A binder for this site has to handle charge and grease together. The target, a YheU family protein from Candidatus Tenderia electrophaga, presents helices and a loop where acidic and basic side chains lie among leucines and a methionine. The charges need polar partners, while the nonpolar surface needs close packing.

Target sequence: MIVPHTEIAKDTLLALIEEFVTRDGTDYGEHEVSTEQKIQQVMSQLERQEIYIVYSELHETCTLKTKQDLGRE

Starting antibody Fv: VH: EVQLVESGGGLVQPGGSLRLSCAASGYTFTSYAMNWVRQAPGKGLEWVGWIMTLSGKATYAADFKRRFTFSLDTSKSTAYLQMNSLRAEDTAVYYCAKEPSLSPDDENSGGVWGQGTLVTVSS VL: DIQMTQSPSSLSASVGDRVTITCSASQDVRFFLNWYQQKPGKAPKVLIYFANKLQSGVPSRFSGSGSGTDFTLTISSLQPEDFATYYCQQDLRAPYTFGQGTKVEIK

Predicted complex (target, then binder):
């Protein structure tokens, strides 16, 4: 289920984003990018609807998925 | 152009009720939370709360939880502040303000404030 | 609740002066810090959001810096229209809170 990021309290949204970017390590490229820069990139992508917050009732977790990834099961 | 226009202010007696309106235009109303902020004469700014404009979920500052209620009419792109059991200390200009976008690419990314509407609570 | 403390509470300055206003948060607010300008009888106007982003239509003489708990608003060359009260505000965590304001007056 897609959850609109504008319906989530900002501190909760940031905690989710931070967990996502720190778990992934350096997914944003070969060059070092600060955690804060990664968080800002994710916030911008959410605003542009390039990524989405998805809640899984089965796993009882939220995750971030790209528009391409939404077509996967 | 993003615009917010408050209305519904006026003179009311202590213990009375008043409903304020915040009419929004120039953007997708349900994409941003709506904040309410007040300013007593000669005083600083005080956050009253927000309402999530898609779900209608509201959060209130502690001092207002029992007496103030937010609501929406999304078909009119309008937010409401219902104030009950008004007191003299509720005398203030009341503003609505659109929640800032997360992206700096929009013209009004930092949010937009209305002009305010004056509520005077006096016998 | 996160307390926001501005310094100074007021200042007097001349046209052309560089003006610096500081804002301290009692807890980490990351970059979720806004600066507003308010003139008497008018609504607050957004100057700076996300600590250092200039709102569209705001003159470039305004700038913001800082993150975490310590923030600064700078006016590089004060103009006649800049005499106003300035507020900082955190918008990370409810309840959103404002500094007490800084009144900038003509000398």

Binder residues are marked HC (heavy chain) or LC (light chain) and numbered sequentially along each chain. Every structure and binding outcome here is predicted by computer, not measured.

Q: HC L54 packs against target P4 and E7, and both it and HC S55 hydrogen-bond to E7. What follows from HC L to F at position 54 with HC S to R at position 55?

A: The variant ranks worse than the start, which remains the working design. It cannot be placed reliably on the target. Two larger side chains may crowd the target's loop, but their effects cannot be separated.

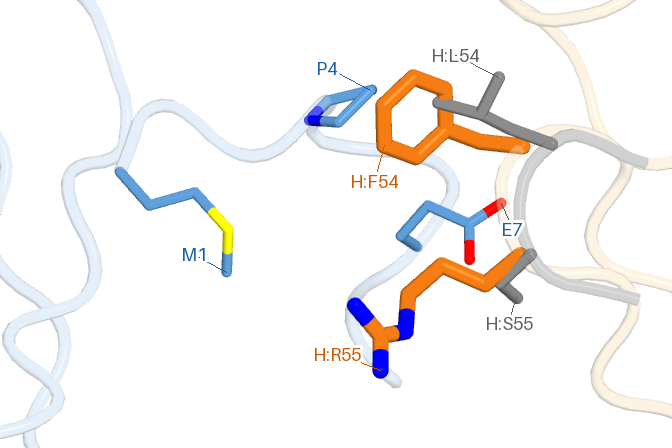
HC L to F at position 54 and S to R at position 55 beside target M1, P4 and E7, with old side chains gray, new ones orange and target residues blue. Dashes in these pictures mark polar contacts in a single prediction; only those that persist from model to model count as bonds in the text.

Q: HC S55 hydrogen-bonds to target E7, and LC F50 rests on target Q40 and M43. How does HC S to G at position 55 fare alongside LC F to M at position 50?

A: Predicted binding is reduced, and the new contacts are uncertain. Losing the hydroxyl, the aromatic ring or both could be responsible.

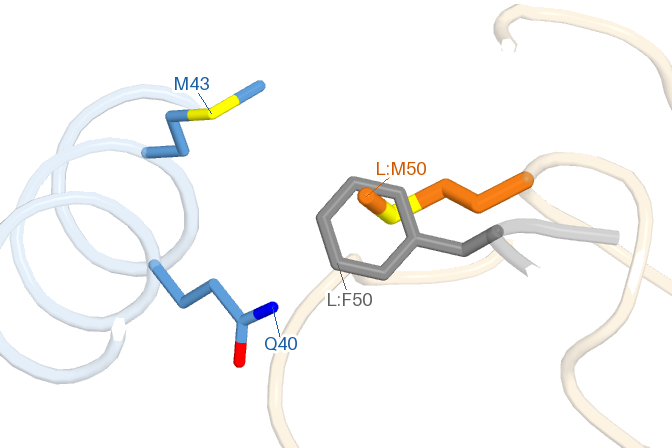
LC F to M at position 50, with target Q40 and M43.

Q: LC L92 touches target D11 and L14, and its backbone hydrogen-bonds to that of D11. What does LC L to M at position 92 do?

A: It is predicted to weaken binding. No dependable arrangement emerges, but branched leucine may fit here better than flexible methionine.

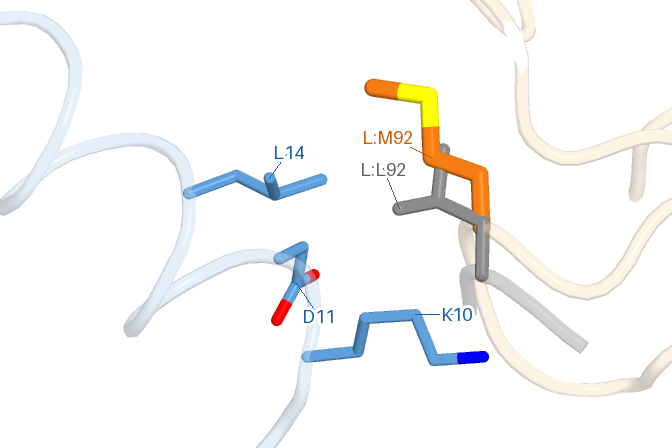
LC L to M at position 92, with target K10, D11 and L14.

Q: HC M52 contacts target E7, HC L54 meets target P4 and E7, and HC L102 meets target H5, M43 and E47. What comes of three HC replacements, M to N at position 52, L to F at position 54 and L to V at position 102?

A: The variant ranks worse and its placement is unresolved. Disturbed nonpolar packing is plausible, though no single replacement can be blamed.

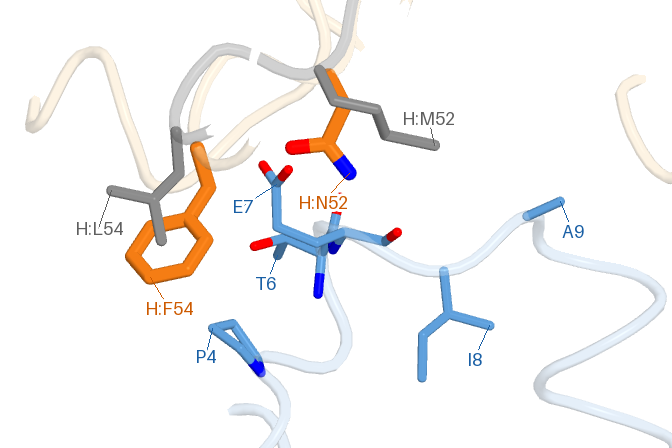
HC L to F at position 54 and M to N at position 52, overlaid on the earlier pose near target P4, T6, E7, I8 and A9.

Q: HC P100 has no lasting target contact. What is the effect of HC P to E at position 100?

A: Predicted binding is reduced, with no trustworthy complex to inspect. Contacts do not explain this; proline's rigid ring may help shape HC CDR3.

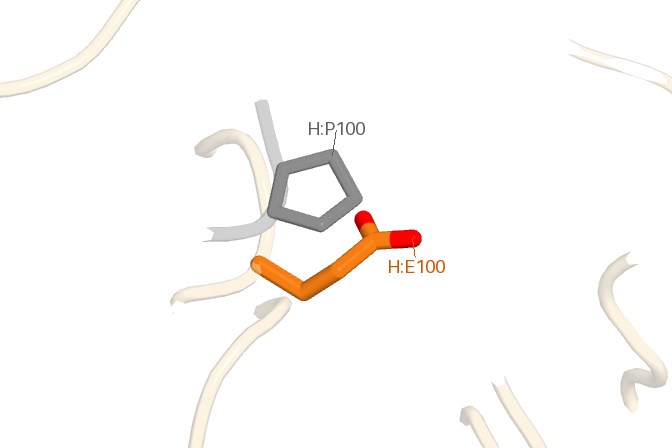
HC P to E at position 100, overlaid on the earlier pose.

Q: LC F31 lies against target E36. How does LC F to R at position 31 compare?

A: Predicted binding is essentially unchanged, and the replacement is not kept. Arginine finds no steady target partner, so a nearby opposite charge does not guarantee a salt bridge.

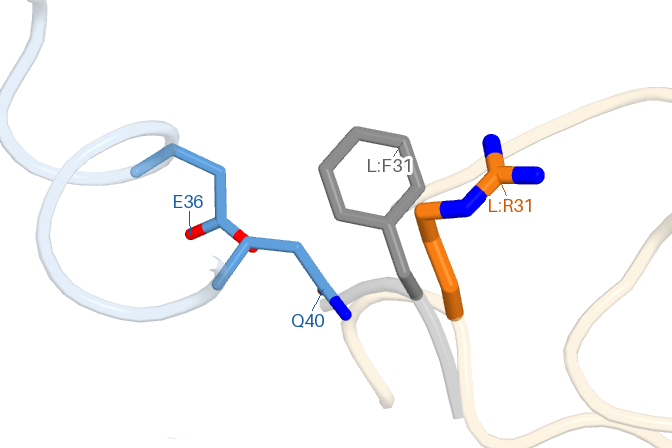
LC F to R at position 31, with target E36 and Q40.

Q: HC L54 packs against target P4 and E7. What happens with HC L to D at position 54?

A: The variant ranks worse. Its binding geometry is uncertain, but aspartate offers less nonpolar surface and may repel target E7.

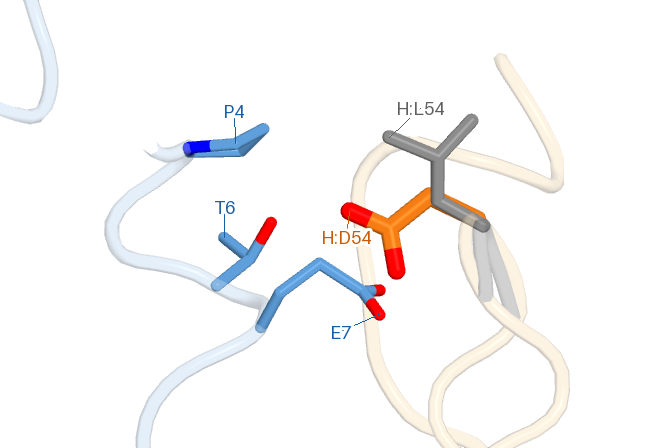
HC L to D at position 54, overlaid on the earlier pose near target P4, T6 and E7.

Q: The HC S31 backbone hydrogen-bonds to target T6, and LC R30 forms salt bridges with target E18 and E36. What about HC S to D at position 31 with LC R to Y at position 30?

A: Predicted binding is improved, and this becomes the working design. HC D31 keeps the backbone bond. LC Y30 gives up the salt bridges, packs against target L14 and E18, and hydrogen-bonds to E18. Elsewhere, packing is gained at target D11, I39 and L46 and lost at P4 and Q40. Tyrosine's ring and hydroxyl plausibly suit this mixed patch, though either replacement could supply the gain.

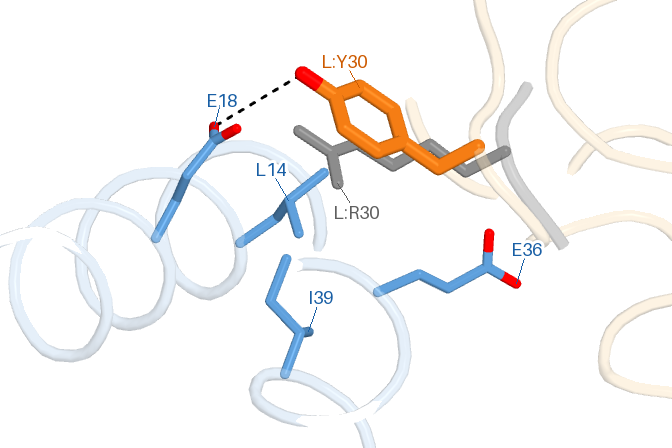
LC R to Y at position 30, with target L14, E18, E36 and I39.

Q: HC S109 makes no consistent contact with the target. What does HC S to G at position 109 do?

A: It is predicted to strengthen binding and joins the working design. Glycine makes no consistent contact either, so any explanation is indirect: its backbone freedom may let HC CDR3 settle more easily.

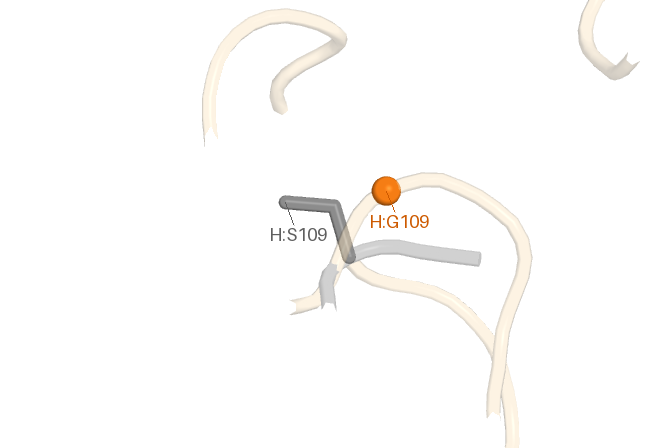
HC S to G at position 109.

Q: HC L102 now contacts target H5, L13, M43, L46 and E47. LC Y30 meets target L14 and E18, and LC F31 covers target E36, I39, Q40 and M43. What follows from HC L to F at position 102, LC Y to V at position 30 and LC F to I at position 31?

A: The variant ranks far worse, with no reliable pose. Reshaping three packed side chains probably spoils the fit, but their shares are unknown.

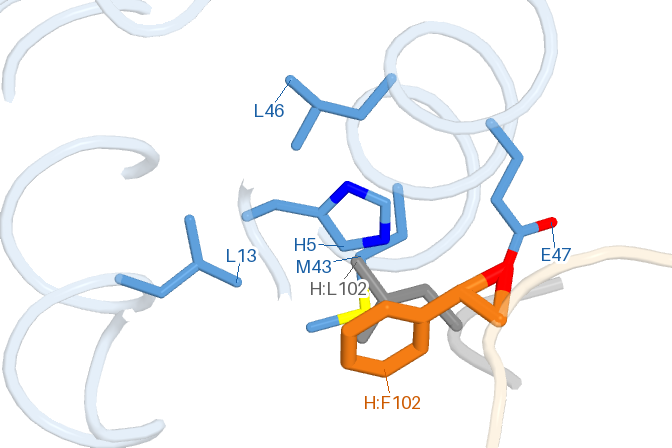
HC L to F at position 102, with target H5, L13, M43, L46 and E47.

Q: HC S103 touches target E47, while LC K53 has no steady target partner. How does HC S to D at position 103 fare with LC K to R at position 53?

A: Predicted binding is reduced, so the pair is dropped. HC D103 packs against target S44 and E47, hydrogen-bonds to S44 and forms a salt bridge with target R48. LC R53 only grazes target Q40. These seemingly favorable contacts do not explain the loss.

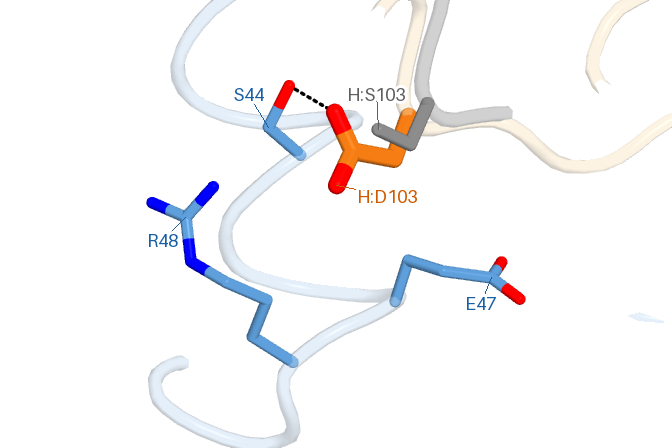
HC S to D at position 103, with target S44, E47 and R48.

Q: LC L92 still sits against target D11 and L14. What is the effect of LC L to K at position 92?

A: It is predicted to weaken binding greatly, and no clear placement is found. Lysine might pair with target D11 in principle, but a charge against target L14 is probably costly.

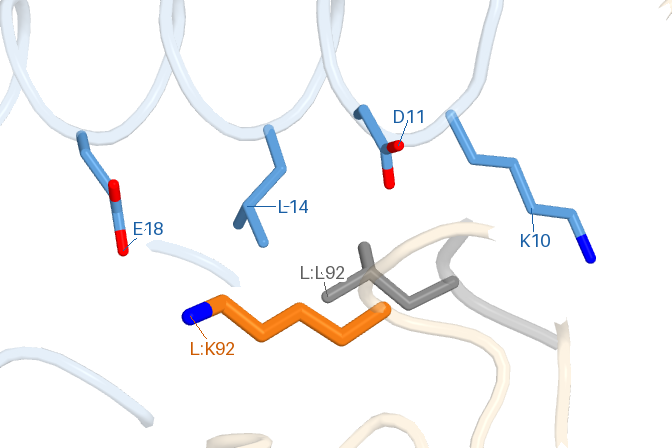
LC L to K at position 92, with target K10, D11, L14 and E18.

Q: HC D31 now just brushes target T6, LC Y30 engages target L14 and E18, and LC F31 spans target E36, I39, Q40 and M43. What comes of HC D to Y at position 31, LC Y to N at position 30 and LC F to Q at position 31?

A: The variant ranks far worse, and its contacts cannot be assigned. Two amides likely cover the helices less well than two rings, although the HC replacement may also contribute.

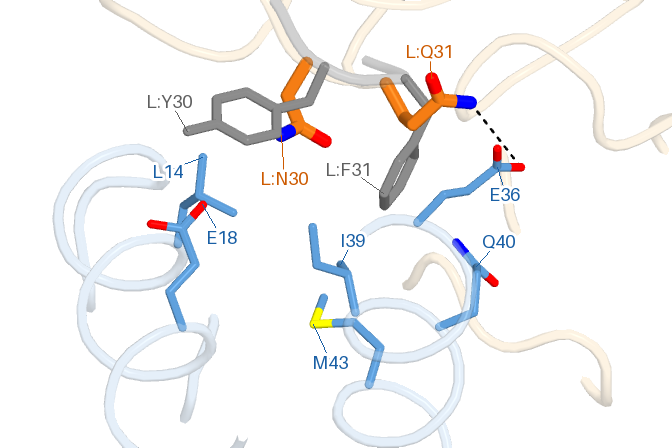
LC F to Q at position 31 and Y to N at position 30, with target L14, E18, E36, I39, Q40 and M43.

Q: LC K53 has no regular target contact. What does LC K to R at position 53 do alone?

A: The variant ranks worse. Arginine's faint contact with target Q40 offers no explanation, but this replacement may account for the loss when it accompanies HC D103.

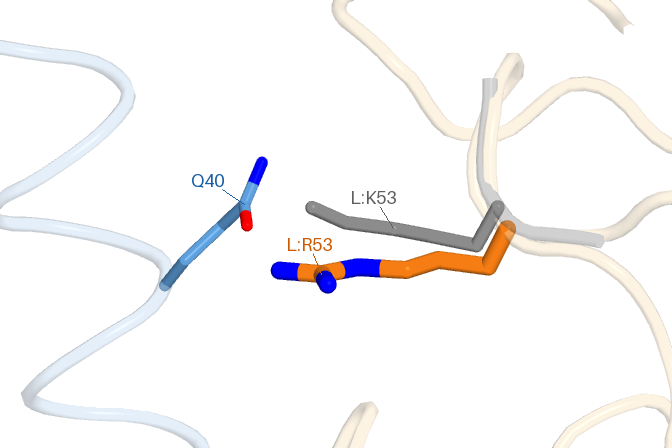
LC K to R at position 53, with target Q40.

Q: HC S55 hydrogen-bonds to target E7, and LC L92 contacts target D11 and L14. What happens with HC S to N at position 55 and LC L to A at position 92?

A: Predicted binding is sharply reduced, leaving the geometry in doubt. Alanine may be too short to reach target L14, consistent with a preference for leucine's shape, and asparagine may disturb the bonds to target E7.

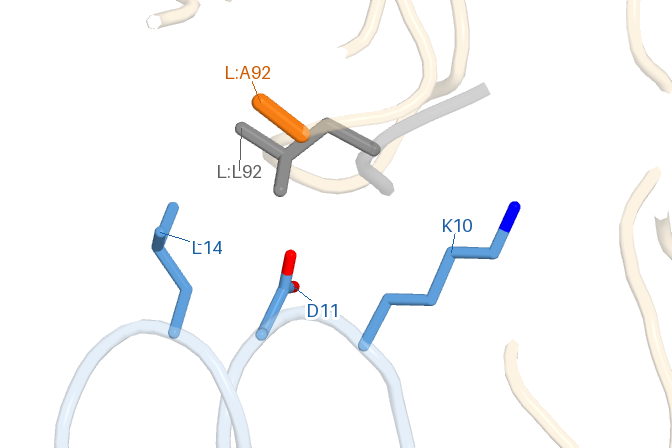
LC L to A at position 92, with target K10, D11 and L14.

Q: HC M52 packs against target E7 and I8, HC S103 touches target E47, and HC N108 lacks a steady target contact. What follows from three HC replacements, M to F at position 52, S to D at position 103 and N to D at position 108?

A: The variant ranks better and becomes the working design. HC F52 extends its packing to target T6, HC D103 again bonds to target S44 and R48, and HC D108 finds no steady target partner. HC L102 and HC P104 gain packing against target E47 and Q40, respectively. Broader packing and the salt bridge may both help, but no replacement is isolated.

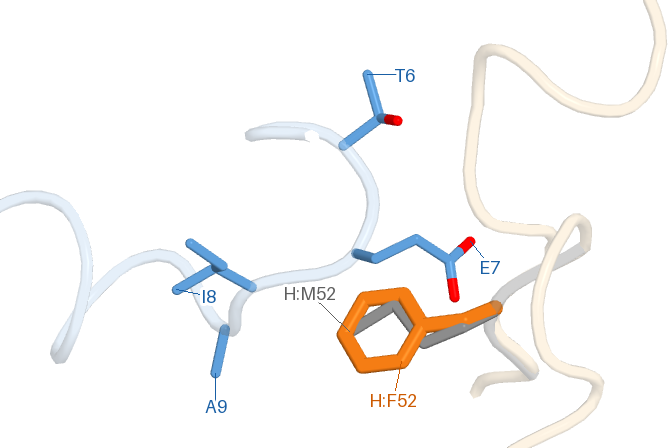
HC M to F at position 52, with target T6, E7, I8 and A9.

Q: HC D103 contacts target S44, E47 and R48. How does HC D to I at position 103 compare?

A: It is predicted to weaken binding, so aspartate stays. Isoleucine packs against target M43 instead. HC D31 regains its backbone bond to target T6, but HC Y32 and HC S101 lose hydrogen bonds to target E47, and HC P104 leaves target Q40. Aspartate seems to support a polar network that isoleucine cannot.

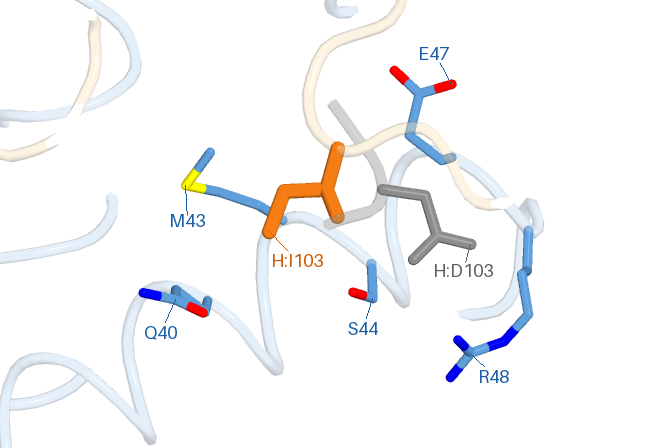
HC D to I at position 103, with target Q40, M43, S44, E47 and R48.

The best design overall carries HC D31, F52, D103, D108 and G109, together with LC Y30. It ranks far better than the start, and its interface is predicted with moderate confidence.

Final design: VH: EVQLVESGGGLVQPGGSLRLSCAASGYTFTDYAMNWVRQAPGKGLEWVGWIFTLSGKATYAADFKRRFTFSLDTSKSTAYLQMNSLRAEDTAVYYCAKEPSLDPDDEDGGGVWGQGTLVTVSS VL: DIQMTQSPSSLSASVGDRVTITCSASQDVYFFLNWYQQKPGKAPKVLIYFANKLQSGVPSRFSGSGSGTDFTLTISSLQPEDFATYYCQQDLRAPYTFGQGTKVEIK

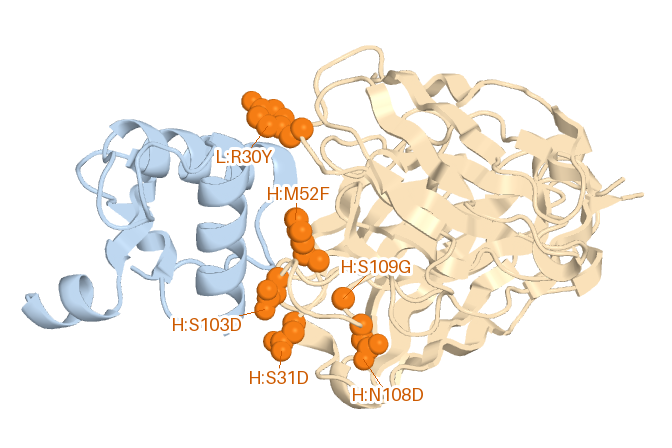
The whole final complex, with the target pale blue, the binder pale orange and side chains that differ from the start as orange spheres.

For this target, the predictions favor well-shaped nonpolar packing bordered by matched polar partners. On the helices, that means aromatic rings at LC 30, 31, 32 and 50 around target L14 and M43, with the LC Y30 hydroxyl available to target E18. It also means leucine at LC 92 and HC 102, although the latter is only varied in combination. Along the target's loop, HC W50, F52 and L54 supply packing, while small, polar HC S55 bonds to target E7.

The favored charge pairs are HC E99 and LC D91 with target K10, LC R93 with target D11, and HC D103 with target R48. Hydrogen bonds from HC Y32 and S101 serve target E47. Away from direct contact, the predictions prefer proline at HC 100, glycine at HC 109 and lysine over arginine at LC 53. They argue against an acid at HC 54, isoleucine at HC 103, methionine or lysine at LC 92, and combinations that remove both rings at LC 30 and 31.